Nanobody mutations against a Spirochaetaceae DUF493 protein

Target, a DUF493 domain-containing protein from a Spirochaetaceae bacterium (possibly one domain of it): MEDQAPSCSGPFGGATVNYPVQFDLRIIYLKAEVPADLEARLRDLLKTLEVPCSLIQGVAKPEGRYGRMGARVRVDSALIMKKLYAAVAAIPGVKAVF

Starting nanobody (VHH), 125 residues: QVQLQESGGGLVQAGGSLRLSCAASGRTSSIYAMGWFRQAPGKEREFVAAIRLSDGSTKYVDSVKGRFTISRDNSKNTVYLEMNSLKPEDTAVYYCGADDWDLRSLSEEYYYGYWGQGTQVTVSS

Co-folded model of the target and the binder:
Amino acid sequence: MEDQAPSCSGPFGGATVNYPVQFDLRIIYLKAEVPADLEARLRDLLKTLEVPCSLIQGVAKPEGRYGRMGARVRVDSALIMKKLYAAVAAIPGVKAVF
Amino acid sequence: QVQLQESGGGLVQAGGSLRLSCAASGRTSSIYAMGWFRQAPGKEREFVAAIRLSDGSTKYVDSVKGRFTISRDNSKNTVYLEMNSLKPEDTAVYYCGADDWDLRSLSEEYYYGYWGQGTQVTVSS
């Protein structure tokens, strides 16, 4: 389960987590490489993993080659957390997930 | 939410000096670090210098160490880049960035969520 391409440090840096946990998933992506439907892909991924999501916001910056997207999620287990980060990191153009 | 405005660019002869300013406005309490990147024609944007606003710690790319100094004013809303002993290789558009996610590293472009429009620095030989 080692890092493949994007930096995937997780929201808690390996600290012990009491599930369920709610937090802001933070995604950094390369604008030129990411699919135009990134938000839709994220919603489908969250639904498939049964991860409730109350808000998805894209923070498009006018300058630079990177974009940002955040999602307020609830994760019920360490297994789902691991699957979530792996699946998001696998989306083309995703540079880092926090 | 946060706007950044660079100023202080211009044309200068090799060996000369310039001082760049970057003023932040809007929700500035959310800024954890500010930094300078530069982009020459046909090249990728590269890190130059950054300062962490909480403790004033700094980081520089090796090619500017001893020549450039980053600093901040007392309000922490403006950072400066004092550029001395300028070389033609320093010619670029200089961009100010602000880190609003506190992502630890100062030198990675993708940690900076807000950017200014850039200011041109041209160093003639």

The site on the target comprised the strand residues Arg26, Ile28, Tyr66, Arg68, Lys95, Ala96 and Phe98, and the loop residues Ala60, Pro62, Glu63, Gly64 and Arg65. Residues were numbered sequentially along each chain, not by an antibody scheme.

Nothing here was measured: the complexes were predicted, and effects on binding were inferred from their computed interfaces. A script chose the mutations, and each step was built on, and compared with, the best design so far. At first that was the starting nanobody, which the model could not place on the target with confidence.

Step 1. G113D put an acidic side chain on a glycine late in the nanobody's CDR3. With the starting pose uncertain, Gly113 had no known partners. The mutation was predicted to diminish binding, and it was dropped. The variant had no reliable pose either. Glycine allows backbone shapes that are difficult for other residues, so the loop may have lost a conformation it needed.

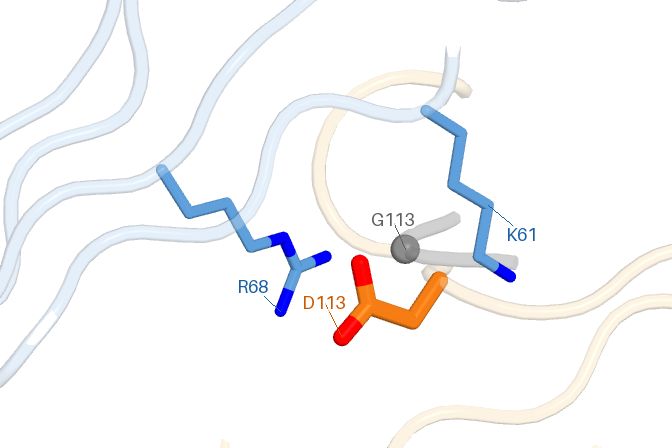
G113D near target Lys61 and Arg68, with the old side chain in gray, the new one in orange and target residues in blue. Dashes in these pictures mark polar contacts in a single prediction; some don't hold up in repeat predictions, and the text doesn't count them.

Step 2. S105E replaced a small polar CDR3 residue, whose contacts were likewise unknown, with a longer acidic one. Predicted binding was essentially unchanged, so the starting design stayed. The pose remained unsettled, and there was no sign that the added charge had found a partner.

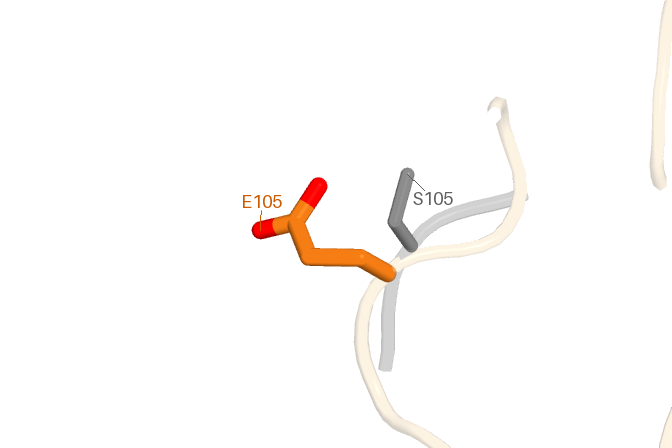
S105E, with no target residue close enough to be drawn.

Step 3. Y112I/G113L made two adjacent CDR3 positions aliphatic. Neither Tyr112 nor Gly113 had established contacts. By the model, this variant was less likely to bind, and it was set aside. No dependable pose emerged. A second loss on replacing Gly113 fitted a need for glycine there, although removing the ring at 112 could also have been responsible.

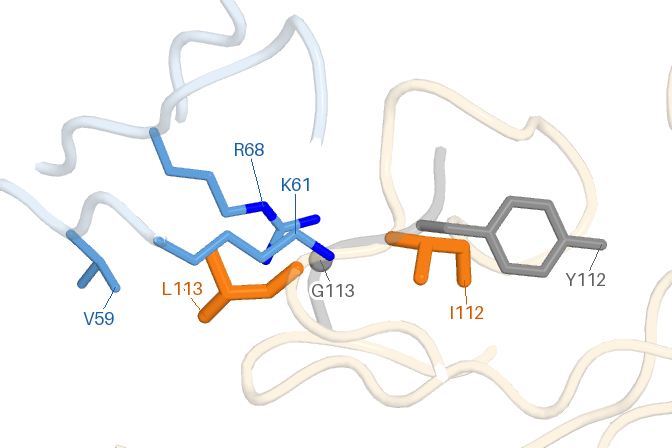
Y112I/G113L, shown with target Val59, Lys61 and Arg68.

Step 4. W101D/Y114V exchanged two CDR3 aromatics, neither with known partners, for an aspartate and a valine. The pair was predicted to diminish binding and was not kept. The placement was still uncertain. Large rings offer broad surfaces for packing against a target or within a loop, and losing either might have been costly.

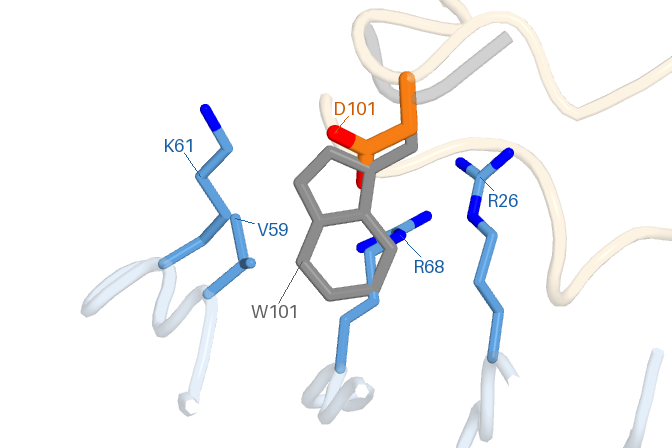
W101D, with the old binder laid onto the new pose and target Arg26, Val59, Lys61 and Arg68 drawn.

Step 5. L103K/G113D introduced opposite charges into CDR3, at a leucine and a glycine whose contacts could not be assigned. The model rated the variant less likely to bind than the start, which remained in place. Again there was no trustworthy pose. G113D had been unfavorable alone, so the result said little about Lys103.

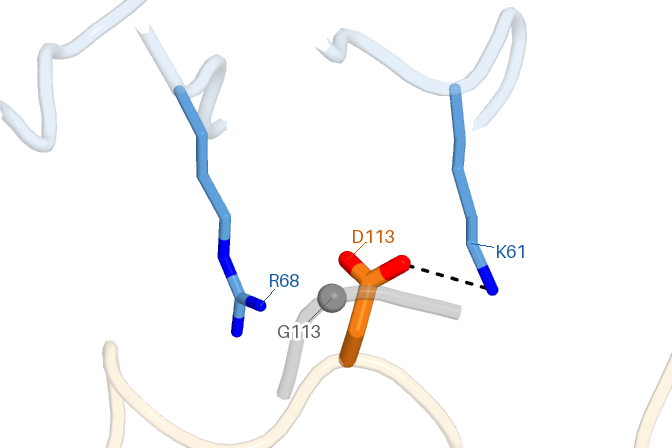
G113D, shown with target Lys61 and Arg68.

Step 6. W101D was made alone, turning the CDR3 tryptophan, still without defined contacts, into a small acid. Binding was predicted to diminish, and the mutation was discarded. Although no firm pose was available to explain it, this loss could be assigned to position 101. An acid might seem suited to an arginine-rich site, but here it apparently could not replace the large indole ring.

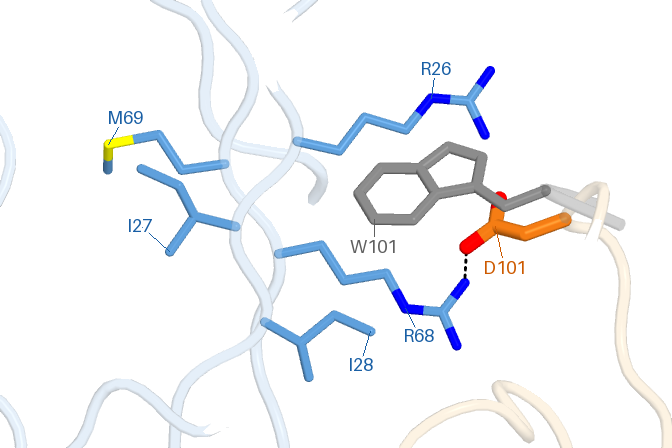
W101D among target Arg26, Ile27, Ile28, Arg68 and Met69.

Step 7. L103M/Y111Q swapped a CDR3 leucine for a more flexible hydrophobic residue and a tyrosine for a polar amide. Neither original residue had identifiable partners. The variant was about as likely to bind as the start, by the model, and was not adopted. Both designs lacked a convincing pose, so the tie was weak evidence that either position was tolerant.

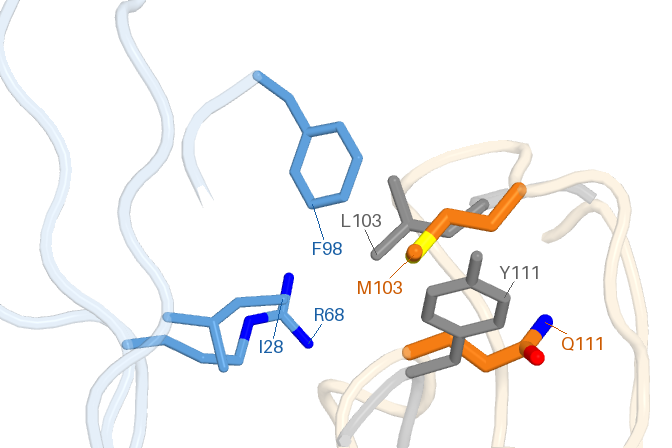
L103M/Y111Q, shown with target Ile28, Arg68 and Phe98.

Step 8. E109R reversed the charge of a CDR3 glutamate whose partners were unknown. The reversal was predicted to diminish binding, leaving the start as the best design so far. The nanobody still could not be placed reliably. Repulsion was a plausible cause, since the site carried several positive side chains.

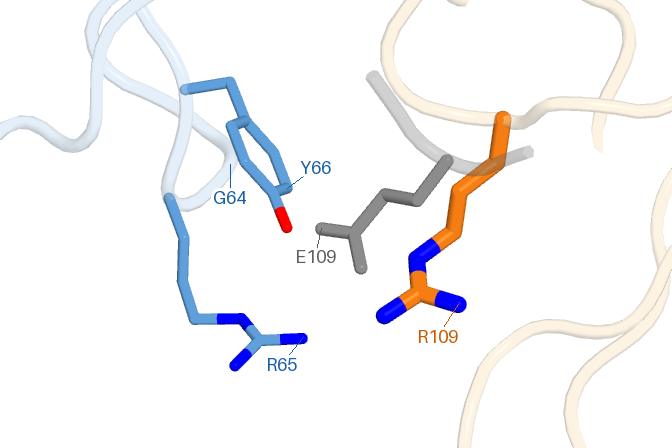
E109R near target Gly64, Arg65 and Tyr66.

Step 9. D100Y/Y114L replaced an acid with an aromatic early in CDR3, and an aromatic with leucine at its end. Contacts were undefined for both original residues. The resulting design was less likely to bind, according to the model, and was dropped. Its pose was also doubtful, and the loss of the charge could not be separated from the loss of the ring.

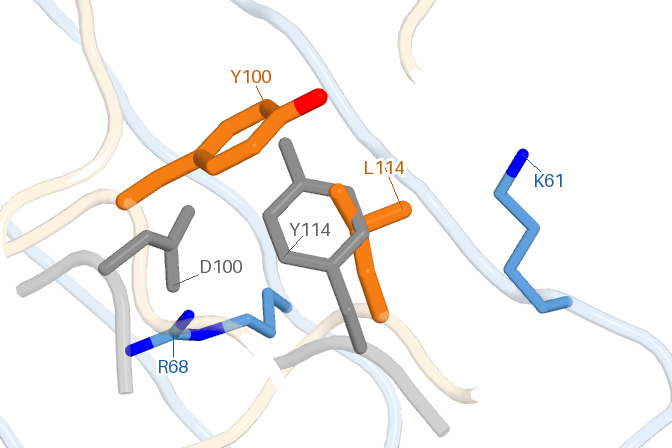
D100Y/Y114L, shown with target Lys61 and Arg68.

Step 10. D55G/Y110M removed an acidic side chain from CDR2 and replaced a CDR3 tyrosine with methionine. Neither Asp55 nor Tyr110 had known contacts. The pair was predicted to boost binding and became the best design so far. The model now placed the nanobody confidently, with Met110 resting against target Ile28 and Tyr66, while Gly55 made no lasting contact. A flexible, nonpolar methionine may have fitted this hydrophobic patch better than a rigid ring, but this step alone could not divide the credit between the mutations.

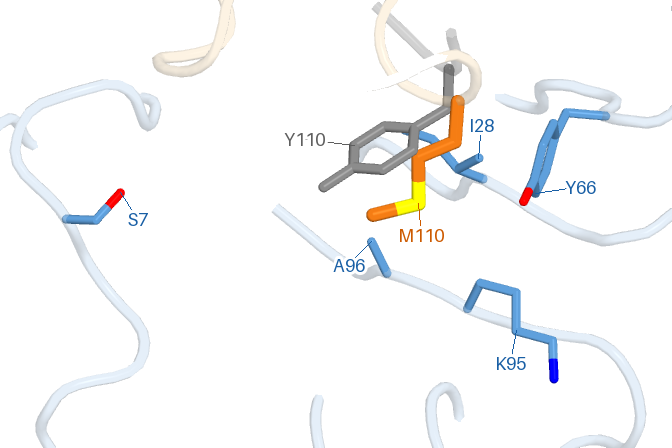
Y110M, shown with target Ser7, Ile28, Tyr66, Lys95 and Ala96.

Step 11. S107T added a methyl group to a CDR3 serine that had no consistent contact with the target. The model saw no appreciable change in binding, and serine was retained. Thr107 also stayed clear of the target, which probably explained why this conservative change mattered so little.

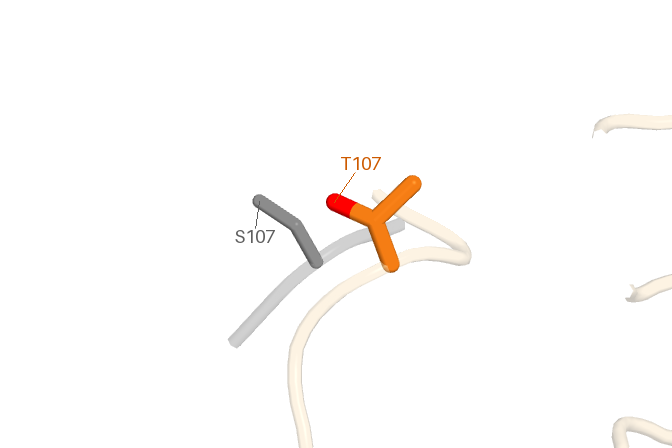
S107T, with no target residue near enough to be drawn.

Step 12. D99Y/S105E changed two CDR3 residues: Asp99 only grazed target Arg68, and Ser105 had no regular partner. Together they were predicted to boost binding greatly, and both were carried forward. Neither new side chain made a stable contact with the target, but the pose shifted. Nanobody Trp101 lost its backbone hydrogen bond to target Arg26 and settled against target Phe98, which nanobody Leu103 no longer touched. Nanobody Asp102 gained a salt bridge with Arg26, although nanobody Arg104 also came close to that like charge. The benefit therefore seemed indirect, perhaps arising from a reshaped CDR3. The neutral result for S105E in step 2 hinted at Tyr99 as the cause, but it came from a different, poorly placed design and could not settle the question.

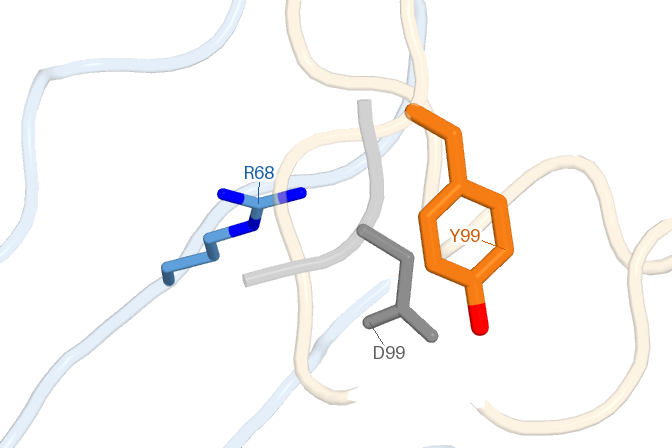
D99Y, shown with target Arg68.

Step 13. Y114L replaced the last CDR3 tyrosine, which lightly brushed target Ala60 and Glu63. Predicted binding diminished sharply, and Tyr114 was kept. The variant could no longer be placed with confidence. Such light contacts did not account for so large an effect, and the ring may instead have supported the shape of CDR3. The losses in steps 4 and 9, where this tyrosine was among the residues replaced, were consistent with that reading.

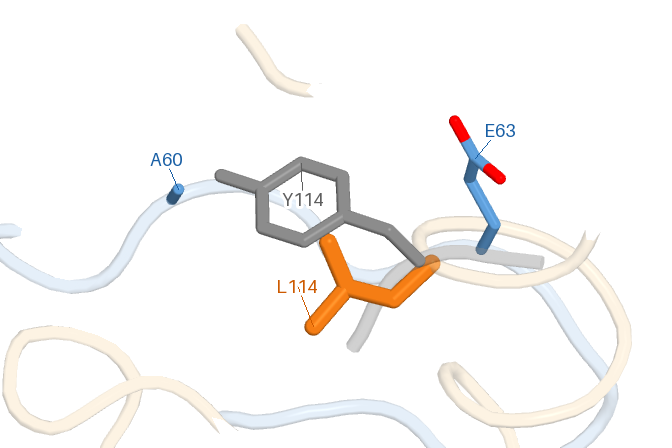
Y114L, with the variant laid onto the earlier design's pose and target Ala60 and Glu63 drawn.

Step 14. M110L substituted a branched side chain of similar size for the CDR3 methionine, which lay against target Ile28, Tyr66 and Ala96. By the model, the variant was far less likely to bind, so it was discarded. It had no reliable pose. Hydrophobicity alone was evidently insufficient here, and leucine may have lacked the reach or flexibility to fit among those three residues.

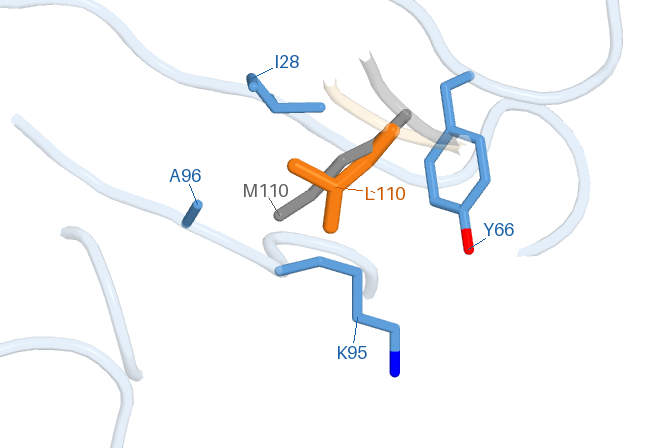
M110L among target Ile28, Tyr66, Lys95 and Ala96.

Step 15. D102Y placed an aromatic ring at the CDR3 aspartate that formed a salt bridge with target Arg26. The mutation was predicted to diminish binding severely and was not kept. Tyr102 found no lasting partner. Elsewhere, nanobody Glu44 gained a salt bridge with target Arg65, and nanobody Arg104 was no longer close to Arg26. Neither change made up for the loss, which suggested that the pairing of Asp102 with Arg26 was an important anchor.

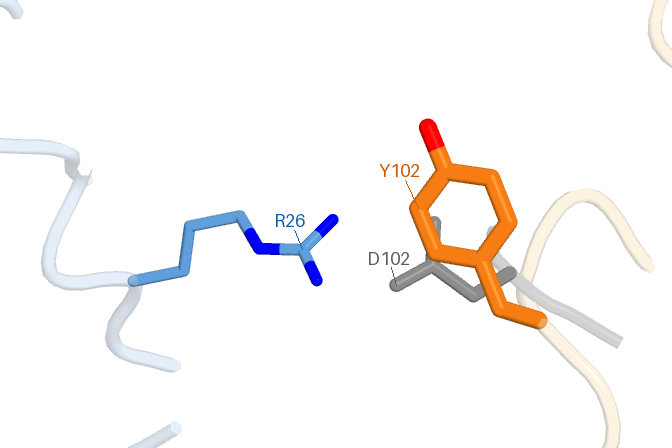
D102Y, shown with target Arg26.

Step 16. E109M/Y111L changed the CDR3 residues on either side of Met110. Glu109 formed a salt bridge with target Arg65 and lay against both Arg65 and Tyr66. Tyr111 rested on target Ile28 and Phe98 and had a backbone hydrogen bond with target Arg68. The model judged this variant much less likely to bind, and both original residues stayed. No dependable pose remained. Methionine could not supply the charge, and leucine offered less packing surface than the ring, so either mutation or both could have caused the loss.

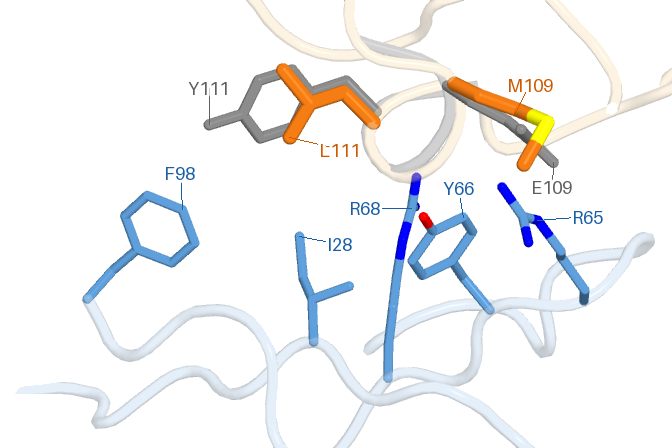
E109M/Y111L, with the variant laid onto the earlier design's pose and target Ile28, Arg65, Tyr66, Arg68 and Phe98 drawn.

Step 17. R104K exchanged one positive CDR3 residue for another. Arg104 leaned on target Phe98 and sat near the like charge of target Arg26. Binding was predicted to diminish, so arginine was retained. Lys104 still touched Phe98 and avoided the close approach to Arg26, so the contacts alone did not explain the result. Arginine's flat guanidinium group may have suited the aromatic ring better than lysine's amine did.

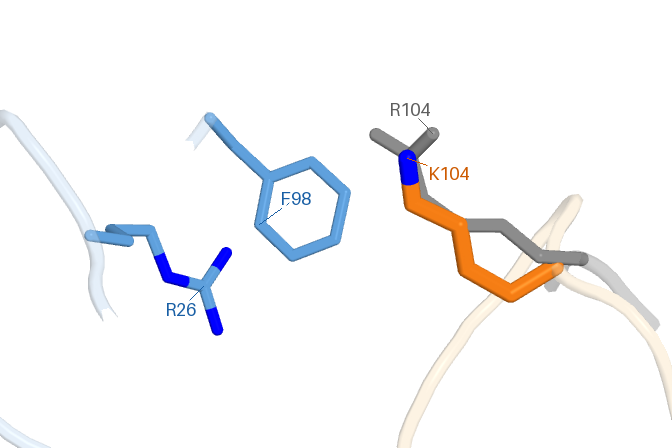
R104K near target Arg26 and Phe98.

Step 18. M110Y restored the starting tyrosine in place of the methionine that contacted target Ile28, Tyr66 and Ala96. The reversion was predicted to diminish binding drastically and was dropped. The pose became uncertain again, even with Gly55, Tyr99 and Glu105 present. This isolated Met110 as important in this design and supported its role in step 10. With both leucine and tyrosine disfavored, the patch appeared to need a slender, flexible side chain.

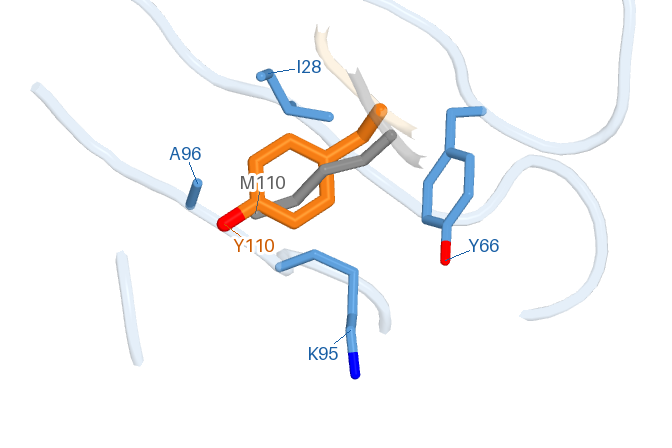
M110Y among target Ile28, Tyr66, Lys95 and Ala96.

Step 19. L103P put proline into CDR3 at a leucine that had made no consistent target contact since step 12. By the model, the variant was more likely to bind, and it became the best design so far. Pro103 did not engage the target either, so contacts offered no direct explanation. Proline restricts the backbone, and it may have steadied the turn that presented Trp101, Asp102 and Arg104 to the target.

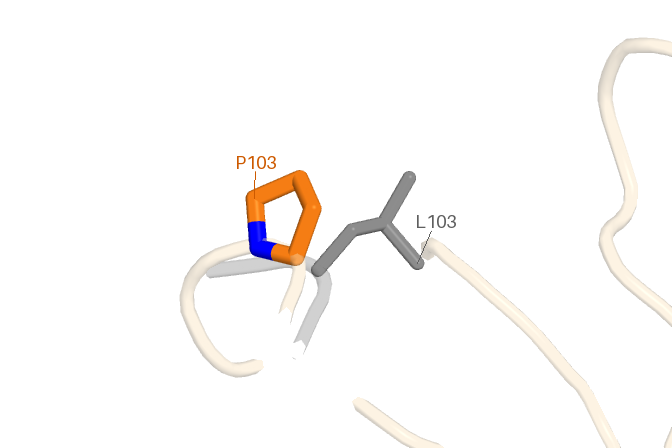
L103P, with no target residue within drawing range.

The design from step 19 was the best overall. It carried D55G/D99Y/L103P/S105E/Y110M, had a confidently modelled interface, and was far more likely to bind than the start, by the model.

Final nanobody: QVQLQESGGGLVQAGGSLRLSCAASGRTSSIYAMGWFRQAPGKEREFVAAIRLSGGSTKYVDSVKGRFTISRDNSKNTVYLEMNSLKPEDTAVYYCGAYDWDPRELSEEMYYGYWGQGTQVTVSS

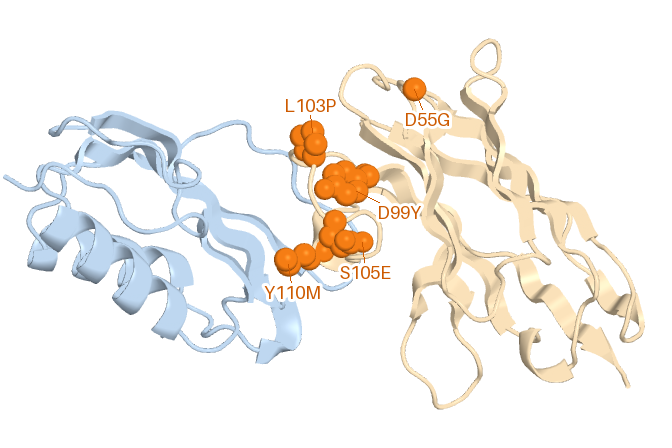
The whole final complex, with the target in pale blue, the nanobody in pale orange and the side chains that differ from the start as orange spheres.

The predictions favored a CDR3 that covered the target's hydrophobic strand residues. Nanobody Met110 fitted against target Ile28, Tyr66 and Ala96, where neither leucine nor tyrosine could substitute. Nanobody Trp101 spread across target Arg26, Ile28, Arg68 and Phe98, while Tyr111 added a ring against Ile28 and Phe98 and a backbone hydrogen bond with Arg68. At nanobody position 104, arginine was preferred to lysine against Phe98.

Around this core, the models favored acids facing the target's arginines: nanobody Asp100 with Arg68, Asp102 with Arg26, and Glu109 with Arg65. The evidence was clearest for Asp102, because the other two were changed only in pairs or before a pose was established. At the target's loop, Glu63 formed a backbone-to-backbone hydrogen bond with nanobody Gly113, and it also met framework Trp115 through packing and a backbone hydrogen bond.

Residues with little or no target contact also mattered, probably through loop shape. The predictions favored Pro103, Tyr114, and Tyr99 together with Glu105, whereas the value of Gly55 was never isolated. They argued against removing or reversing the paired negative charges, trading Trp101 for an acid, replacing Gly113, and assuming that a similar side chain would serve at 104 or 110.